# A nanobody against bacterial peptide methionine sulfoxide reductase

The surface this nanobody covers is a stretch of β-strands and adjoining loops, where aromatic rings and histidines lie among small polar side chains. It belongs to a target listed as a bacterial peptide methionine sulfoxide reductase, of which the sequence here may be a single domain.

Target sequence: MEWLTALNTYPHGYSEAWFDGRRYGVTRHRHVQGRAETFYAERLGGQDVISCNVYHTHVPLLKPCEMSAEKVIDFLIRSRPITTA

Starting nanobody (VHH): QVQLVESGGGLVQAGGSLRLSCAASGNIGSIKGMGWYRQTPGSQRELVATIFSSRRNLAGNTNYVDSVKGRFTISGDNAKNTVYLQMSSLKPEDTAVYYCNLFQYDKVTGENGEYWGQGTQVTVSS

Co-folded model of the target and the binder:
Amino acid sequence: MEWLTALNTYPHGYSEAWFDGRRYGVTRHRHVQGRAETFYAERLGGQDVISCNVYHTHVPLLKPCEMSAEKVIDFLIRSRPITTA
Amino acid sequence: QVQLVESGGGLVQAGGSLRLSCAASGNIGSIKGMGWYRQTPGSQRELVATIFSSRRNLAGNTNYVDSVKGRFTISGDNAKNTVYLQMSSLKPEDTAVYYCNLFQYDKVTGENGEYWGQGTQVTVSS
Repeated sequence: MEWLTALNTYPHGYSEAWFDGRRYGVTRHRHVQGRAETFYAERLGGQDVISCNVYHTHVPLLKPCEMSAEKVIDFLIRSRPITTA
Repeated sequence: QVQLVESGGGLVQAGGSLRLSCAASGNIGSIKGMGWYRQTPGSQRELVATIFSSRRNLAGNTNYVDSVKGRFTISGDNAKNTVYLQMSSLKPEDTAVYYCNLFQYDKVTGENGEYWGQGTQVTVSS
């Protein structure tokens, strides 16, 4: 599924990304013993937030935090992680 | 390194309240998030609540597992590098060891760091 592939392009921990020409601070945090992770992004110098939990069940489940799933998926698919390699 | 010390656990009757505290000390970089997780014997550690830093403050976006929404509140005190979990309307199923977690980023080295506390027992009797 396209959003899961996009999520997996992000490194674990803190990173930054471009979305709609704006810079976002991104935190991808995997729980130590859980089959779950949290994805959080915020526009640097702005007021936009992306927040969800992802549960890695047999069928991966995306649960947004007080926003639509469409907003989170749109960010995942269209954002571009900034790599420093 | 960073050390996390939890406090505030204990034995409480169902319907009661507890406030957990977790203080971070040591070589603290840029804190990006703190949270509370819990674990019962024989189960995986589960998310309870997280708070993400916004503009260098632990007052940004919060995230809760569904089973605690409306009963638990996570908050932070940036001046003390401390996160709190206010637990109310406690149920026997909330009985667990509660662990504090801290995630930070060192912009000078480019390194991410994740730290865990030793845990504090919460026991809710019926």

Residues are numbered sequentially along each chain, not by an antibody scheme. All structures and effects on binding described here are computed predictions, not measurements.

In the starting model, the binder's CDR1 and CDR3 gather around target Y14, and CDR3 also reaches target G13, T27 and H29. CDR2 lies over target T27, T38 and Y40. The framework takes part too, notably through a salt bridge from binder D66 to target K63. Every mutation is made in the binder, and each trial is compared with the current lead, the best design up to that point.

## CDR2 and the region around target H29

Trial 1 makes R56S in CDR2 and ranks about level with the starting design, which remains the lead. Neither arginine nor serine holds a steady contact with the target, although binder N61 now rests against target S51. The long, charged side chain seems to contribute little here.

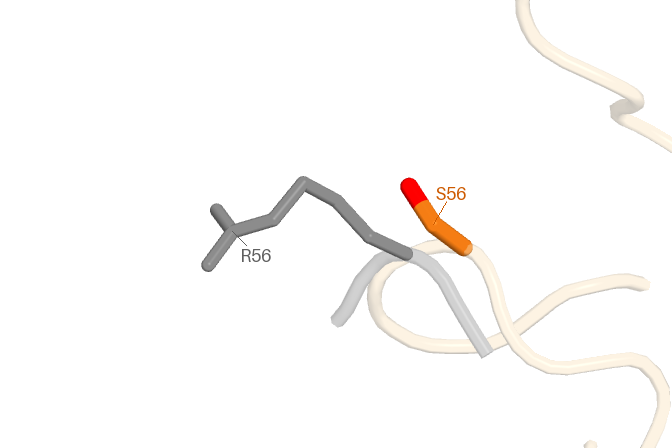
Binder R56S, with no target residue near enough to draw; in the close-ups the old side chain is gray, the new one orange and target residues blue. Each close-up shows one of several predicted models, with close polar atoms joined by dashes; the discussion ignores those that don't recur across predictions.

Trial 2 tries N101Q in CDR3, and the ranking hardly moves, so the mutation is not kept. The asparagine only grazes target H29, whereas glutamine, longer by a methylene group, forms a hydrogen bond to it. Binder E114, however, loses its own hydrogen bond to that histidine. The target appears to have exchanged one partner for another with no net gain.

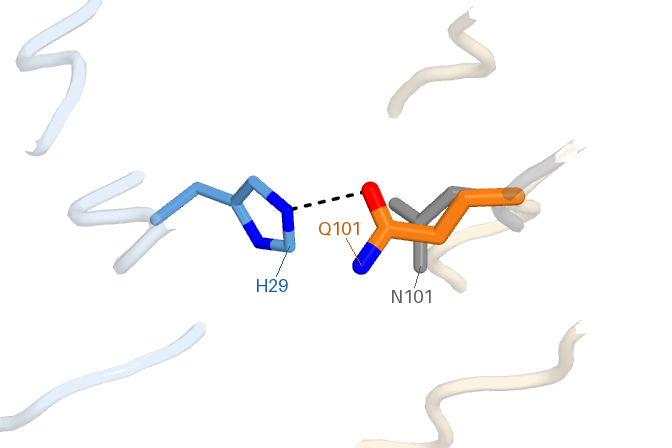
Binder N101Q beside target H29.

In trial 3, E114L in CDR3 is predicted to weaken binding and is set aside. The glutamate both lies against target H29 and hydrogen-bonds to it, and with leucine the complex cannot be modelled with confidence. Leucine offers a surface for packing but no hydrogen-bonding group, which suggests that this histidine needs a polar partner.

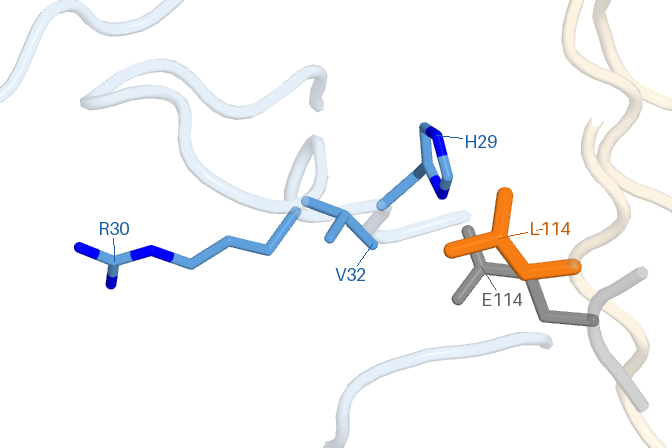
Binder E114L with target H29, R30 and V32.

## The strand face and the Y14 patch

Trial 4 introduces G33Q in CDR1 and comes out ahead in the prediction, becoming the current lead. The glycine has no lasting contact with the target. Glutamine reaches across to pack against target H29 and hydrogen-bond to both H29 and T38. Its amide can donate and accept hydrogen bonds, a good match for histidine and threonine, and it probably fills space that glycine leaves empty.

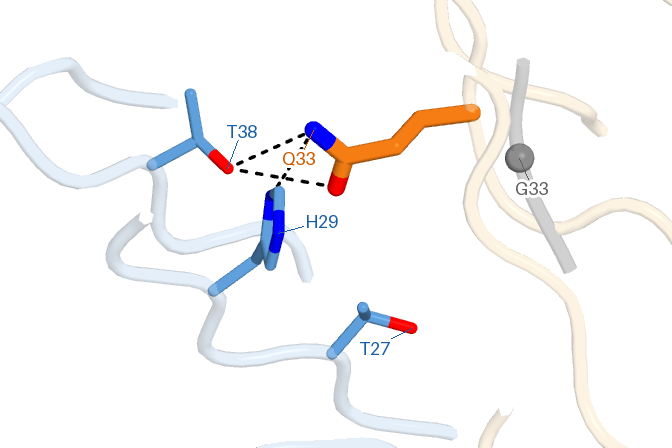
Binder G33Q with target T27, H29 and T38.

With F52I in CDR2, trial 5 ranks lower, and the lead keeps its phenylalanine. That ring lies on target T38 and Y40, while the isoleucine variant has no reliable placement on the target. Both residues are hydrophobic, so the difference is likely one of shape: a short, branched side chain cannot cover the strands as a flat ring does.

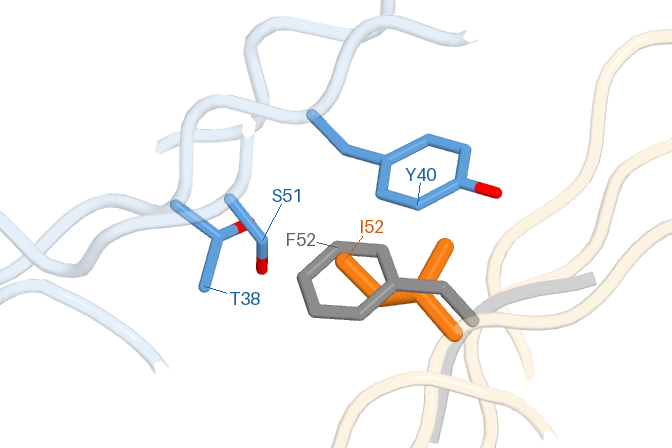
Binder F52I with target T38, Y40 and S51.

Y105W in CDR3, the mutation of trial 6, is inferior by the score and is dropped. Tyrosine and tryptophan both pack against target Y14, so the contacts do not explain the loss. The larger ring may fit less well, but in any case it finds no new partner.

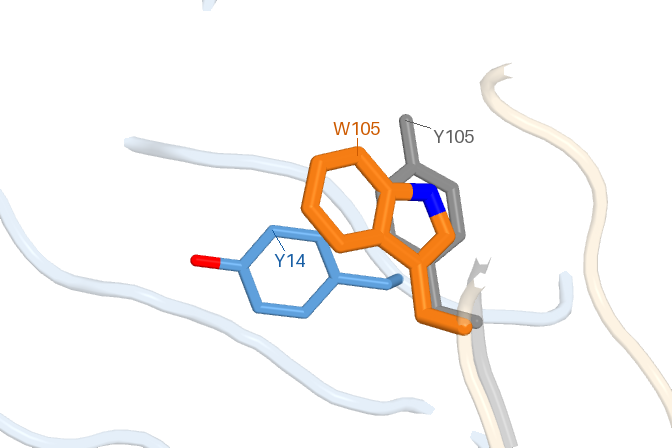
Binder Y105W beside target Y14.

Trial 7 tests N101Y in CDR3, which ranks far worse and is discarded. The light touch of asparagine on target H29 gives way to a complex with no dependable arrangement. Since glutamine is tolerated at this position, the likely problem is the bulk of a rigid ring near a histidine that binder Q33 and E114 already engage.

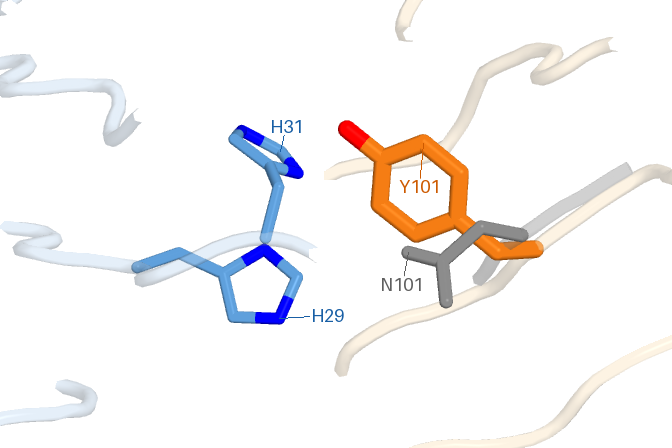
Binder N101Y with target H29 and H31.

Trial 8 combines S53R + F103T, in CDR2 and CDR3, and falls far behind in the prediction, leaving the lead unchanged. In the lead, binder S53 skims target Y40 and E42, and binder F103 spans target G13, T27 and H29. The variant cannot be positioned with confidence. Arginine may crowd the first site, or threonine may leave the second underfilled, but the trial cannot separate these effects.

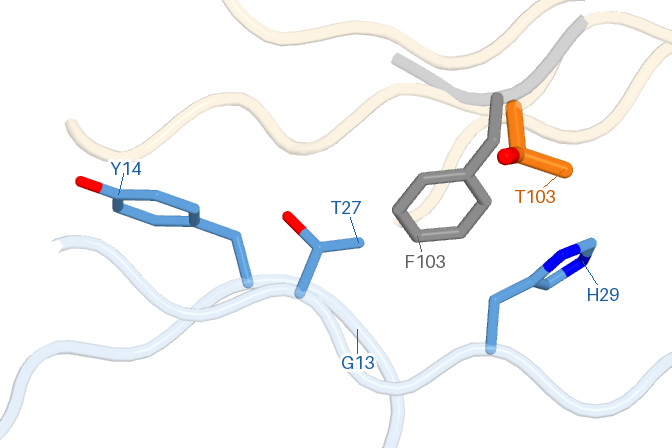
Binder F103T, with the variant overlaid on the lead's pose, near target G13, Y14, T27 and H29.

In trial 9, N112Y in CDR3 is predicted to weaken binding greatly and is not adopted. The asparagine sits against target G13 and hydrogen-bonds to the backbone of target Y14. With tyrosine, no convincing complex emerges. A compact amide suits such a close approach to the main chain, and a ring probably cannot reproduce that geometry.

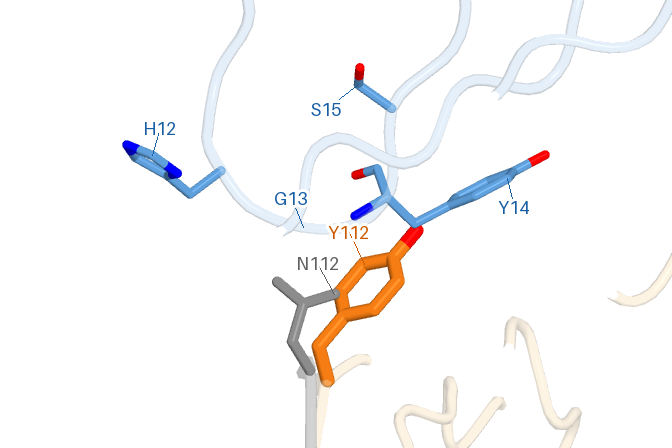
Binder N112Y, with the variant overlaid on the lead's pose, near target H12, G13, Y14 and S15.

## The CDR loops and the neighbouring framework

Trial 10 makes G29S in CDR1 and ranks higher, so the current lead now carries G29S + G33Q. Neither glycine nor serine makes a steady contact here. Elsewhere, binder Q44 gains a hydrogen bond to target Q33, but the binder's own Q33 loses its hold on target H29, and binder K69 comes near the like-charged target K63. These mixed changes do not account for the gain. Serine may act indirectly, by making the loop less flexible.

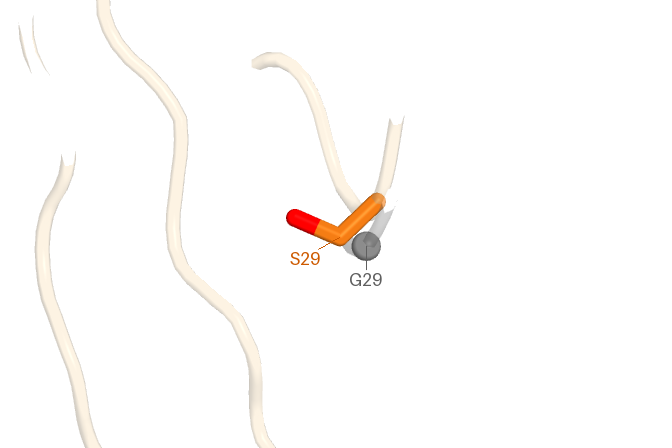
Binder G29S, with no target residue close enough to be shown.

F103M in CDR3 ranks worse in trial 11 and is not carried forward. Methionine still touches target G13 and H29 and adds H12, but gives up T27. Binder Q33 shifts toward target T27 and H29 and loses its hydrogen bond to T38, while binder F52 and N61 part from target S51. A flexible chain seems to hold this arrangement less well than the rigid ring.

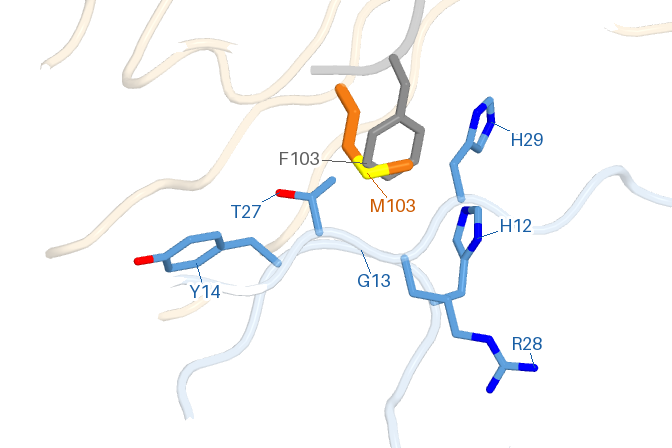
Binder F103M with target H12, G13, Y14, T27, R28 and H29.

Trial 12, S54N in CDR2, leaves predicted binding about the same, and the serine stays. Its hydroxyl hydrogen-bonds to target E42, whereas asparagine only brushes Y40 and E42. Binder Q44 also loses its bond to target Q33. New hydrogen bonds, from binder T50 to target N53 and from the backbones of binder L47 and S53 to target Y55 and Y40 respectively, may offset these losses.

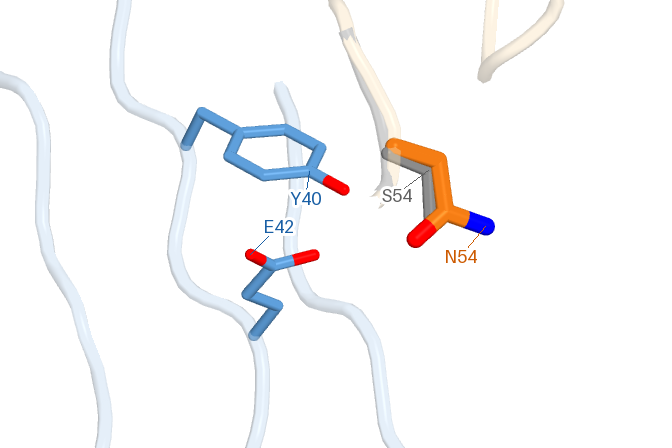
Binder S54N with target Y40 and E42.

Trial 13 puts Y105D into CDR3 and is far inferior by the score, so the tyrosine is retained. Its packing against target Y14 is lost, and the model no longer settles on a trustworthy pose. Aspartate brings a short, charged group to an aromatic neighbour. Together with the smaller setback from tryptophan, this suggests that the site prefers a ring of about tyrosine's size.

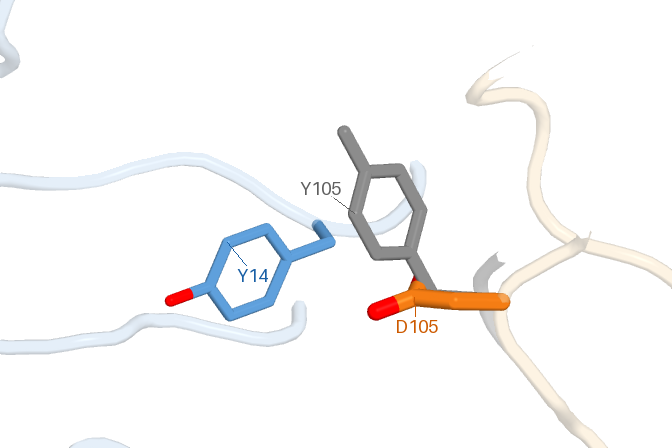
Binder Y105D, with the variant overlaid on the lead's pose, beside target Y14.

The CDR3 pair N101D + N112S ranks much lower in trial 14, and neither mutation is kept. Aspartate gains a hydrogen bond to target H29, but serine loses both the packing on target G13 and the bond to the Y14 backbone. Binder F52 also leaves target S51, and binder N61 leaves target C65. Losing N112 is a plausible cause, given trial 9, although a new negative charge near the histidine that binder E114 already engages could also be responsible.

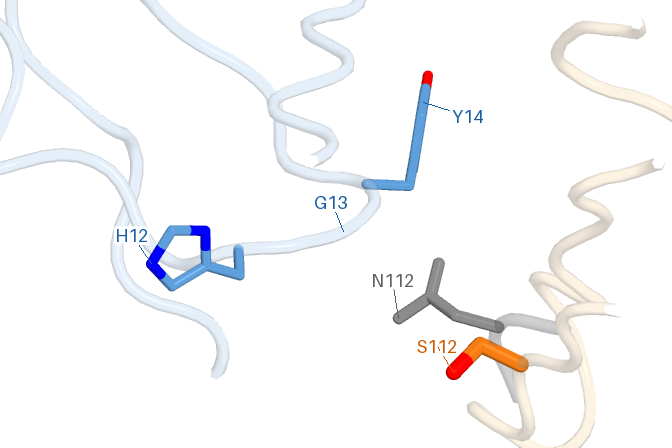
Binder N112S with target H12, G13 and Y14.

Trial 15 makes S53G in CDR2 and comes out roughly even, so the lead stands. Serine lightly touches target Y40 and E42, and glycine only Y40. Nearby contacts are traded: among other changes, binder L58 meets target V49, while binder F52 and N61 release target S51. The serine side chain appears dispensable.

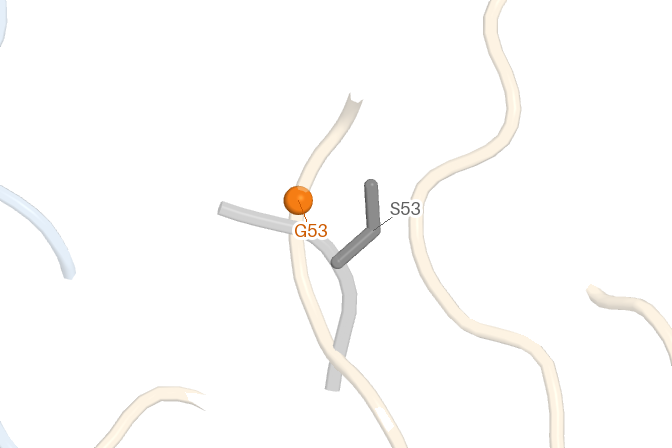
Binder S53G, with no target residue within drawing range.

In trial 16, F52K in CDR2 is predicted to weaken binding sharply and is rejected. In the current lead the ring covers target T38, Y40, S51 and C65, and the lysine variant yields no credible complex. Lysine lacks a flat face and would place a charge on an uncharged patch, which may be why it fares even worse than isoleucine did against its own lead.

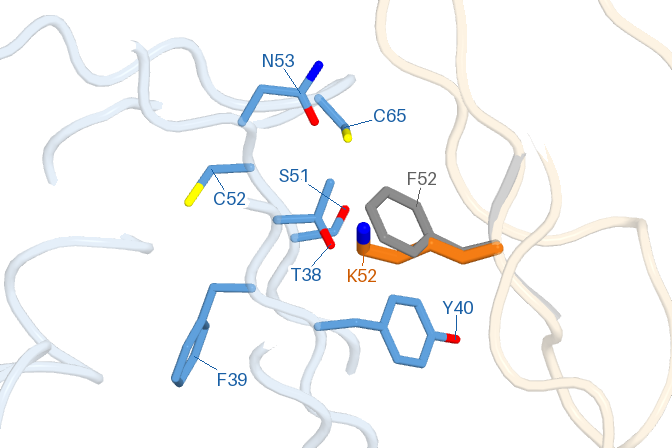
Binder F52K, with the variant overlaid on the lead's pose, near target T38, F39, Y40, S51, C52, N53 and C65.

Trial 17 joins R56S + G110R, in CDR2 and CDR3, and is superior by the score, making it the new lead. Neither position steadily touches the target before or after. Binder K69 moves away from target K63, easing a possible repulsion, and binder Q44 loses its bond to target Q33. The hydrogen bonds from binder L47, T50 and S53 seen in trial 12 reappear, though they brought no net gain there. R56S alone was neutral in the starting design, which hints at a role for G110R, but neither is tested alone on this lead.

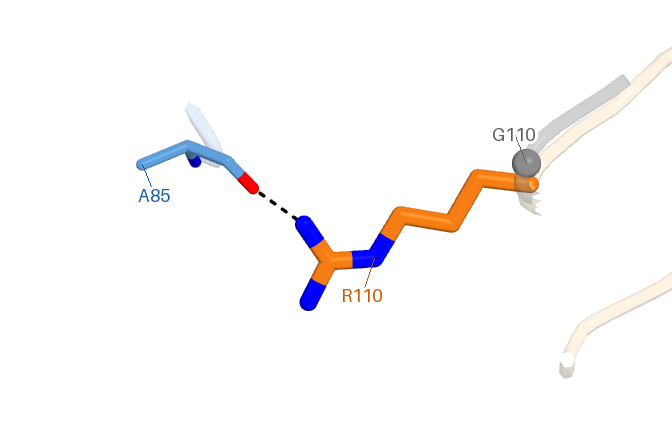
Binder G110R with target A85.

## The whole interface

The best design overall carries G29S + G33Q + R56S + G110R. It ranks far higher than the starting nanobody, and its predicted interface is of moderate confidence.

Final nanobody: QVQLVESGGGLVQAGGSLRLSCAASGNISSIKQMGWYRQTPGSQRELVATIFSSRSNLAGNTNYVDSVKGRFTISGDNAKNTVYLQMSSLKPEDTAVYYCNLFQYDKVTRENGEYWGQGTQVTVSS

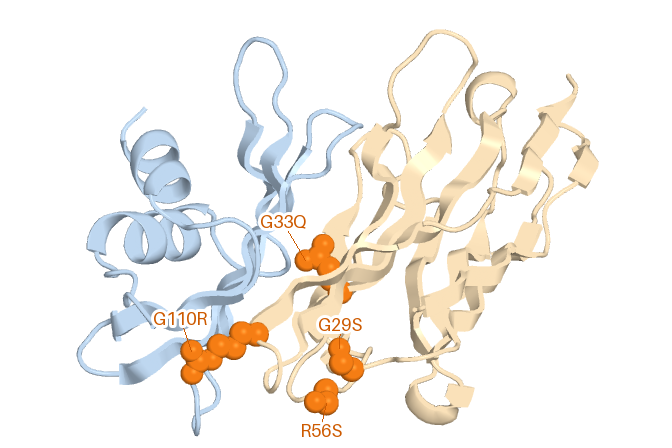
The final complex, with the target pale blue, the binder pale orange and the side chains that differ from the start as orange spheres.

The predictions favor aromatic rings at three binder positions: F52 over target T38, Y40, S51 and C65, F103 across target G13, T27 and H29, and Y105 against target Y14. Around them they favor polar side chains of the right reach, with Q33 at target H29 and T38, E114 at target H29, and the compact N112 at the Y14 backbone. The framework extends the modelled interface through L47, N61, N63, V65 and the salt bridge from D66 to target K63, although no trial tests these residues.

Binder positions 53, 54 and 56 tolerate the small residues tried there. S29, and S56 together with R110, are favored without steady contacts of their own. The predictions argue against replacing the three rings, whether with branched, flexible, charged or larger side chains, against bulky rings at 101 or 112, and against a nonpolar residue at 114.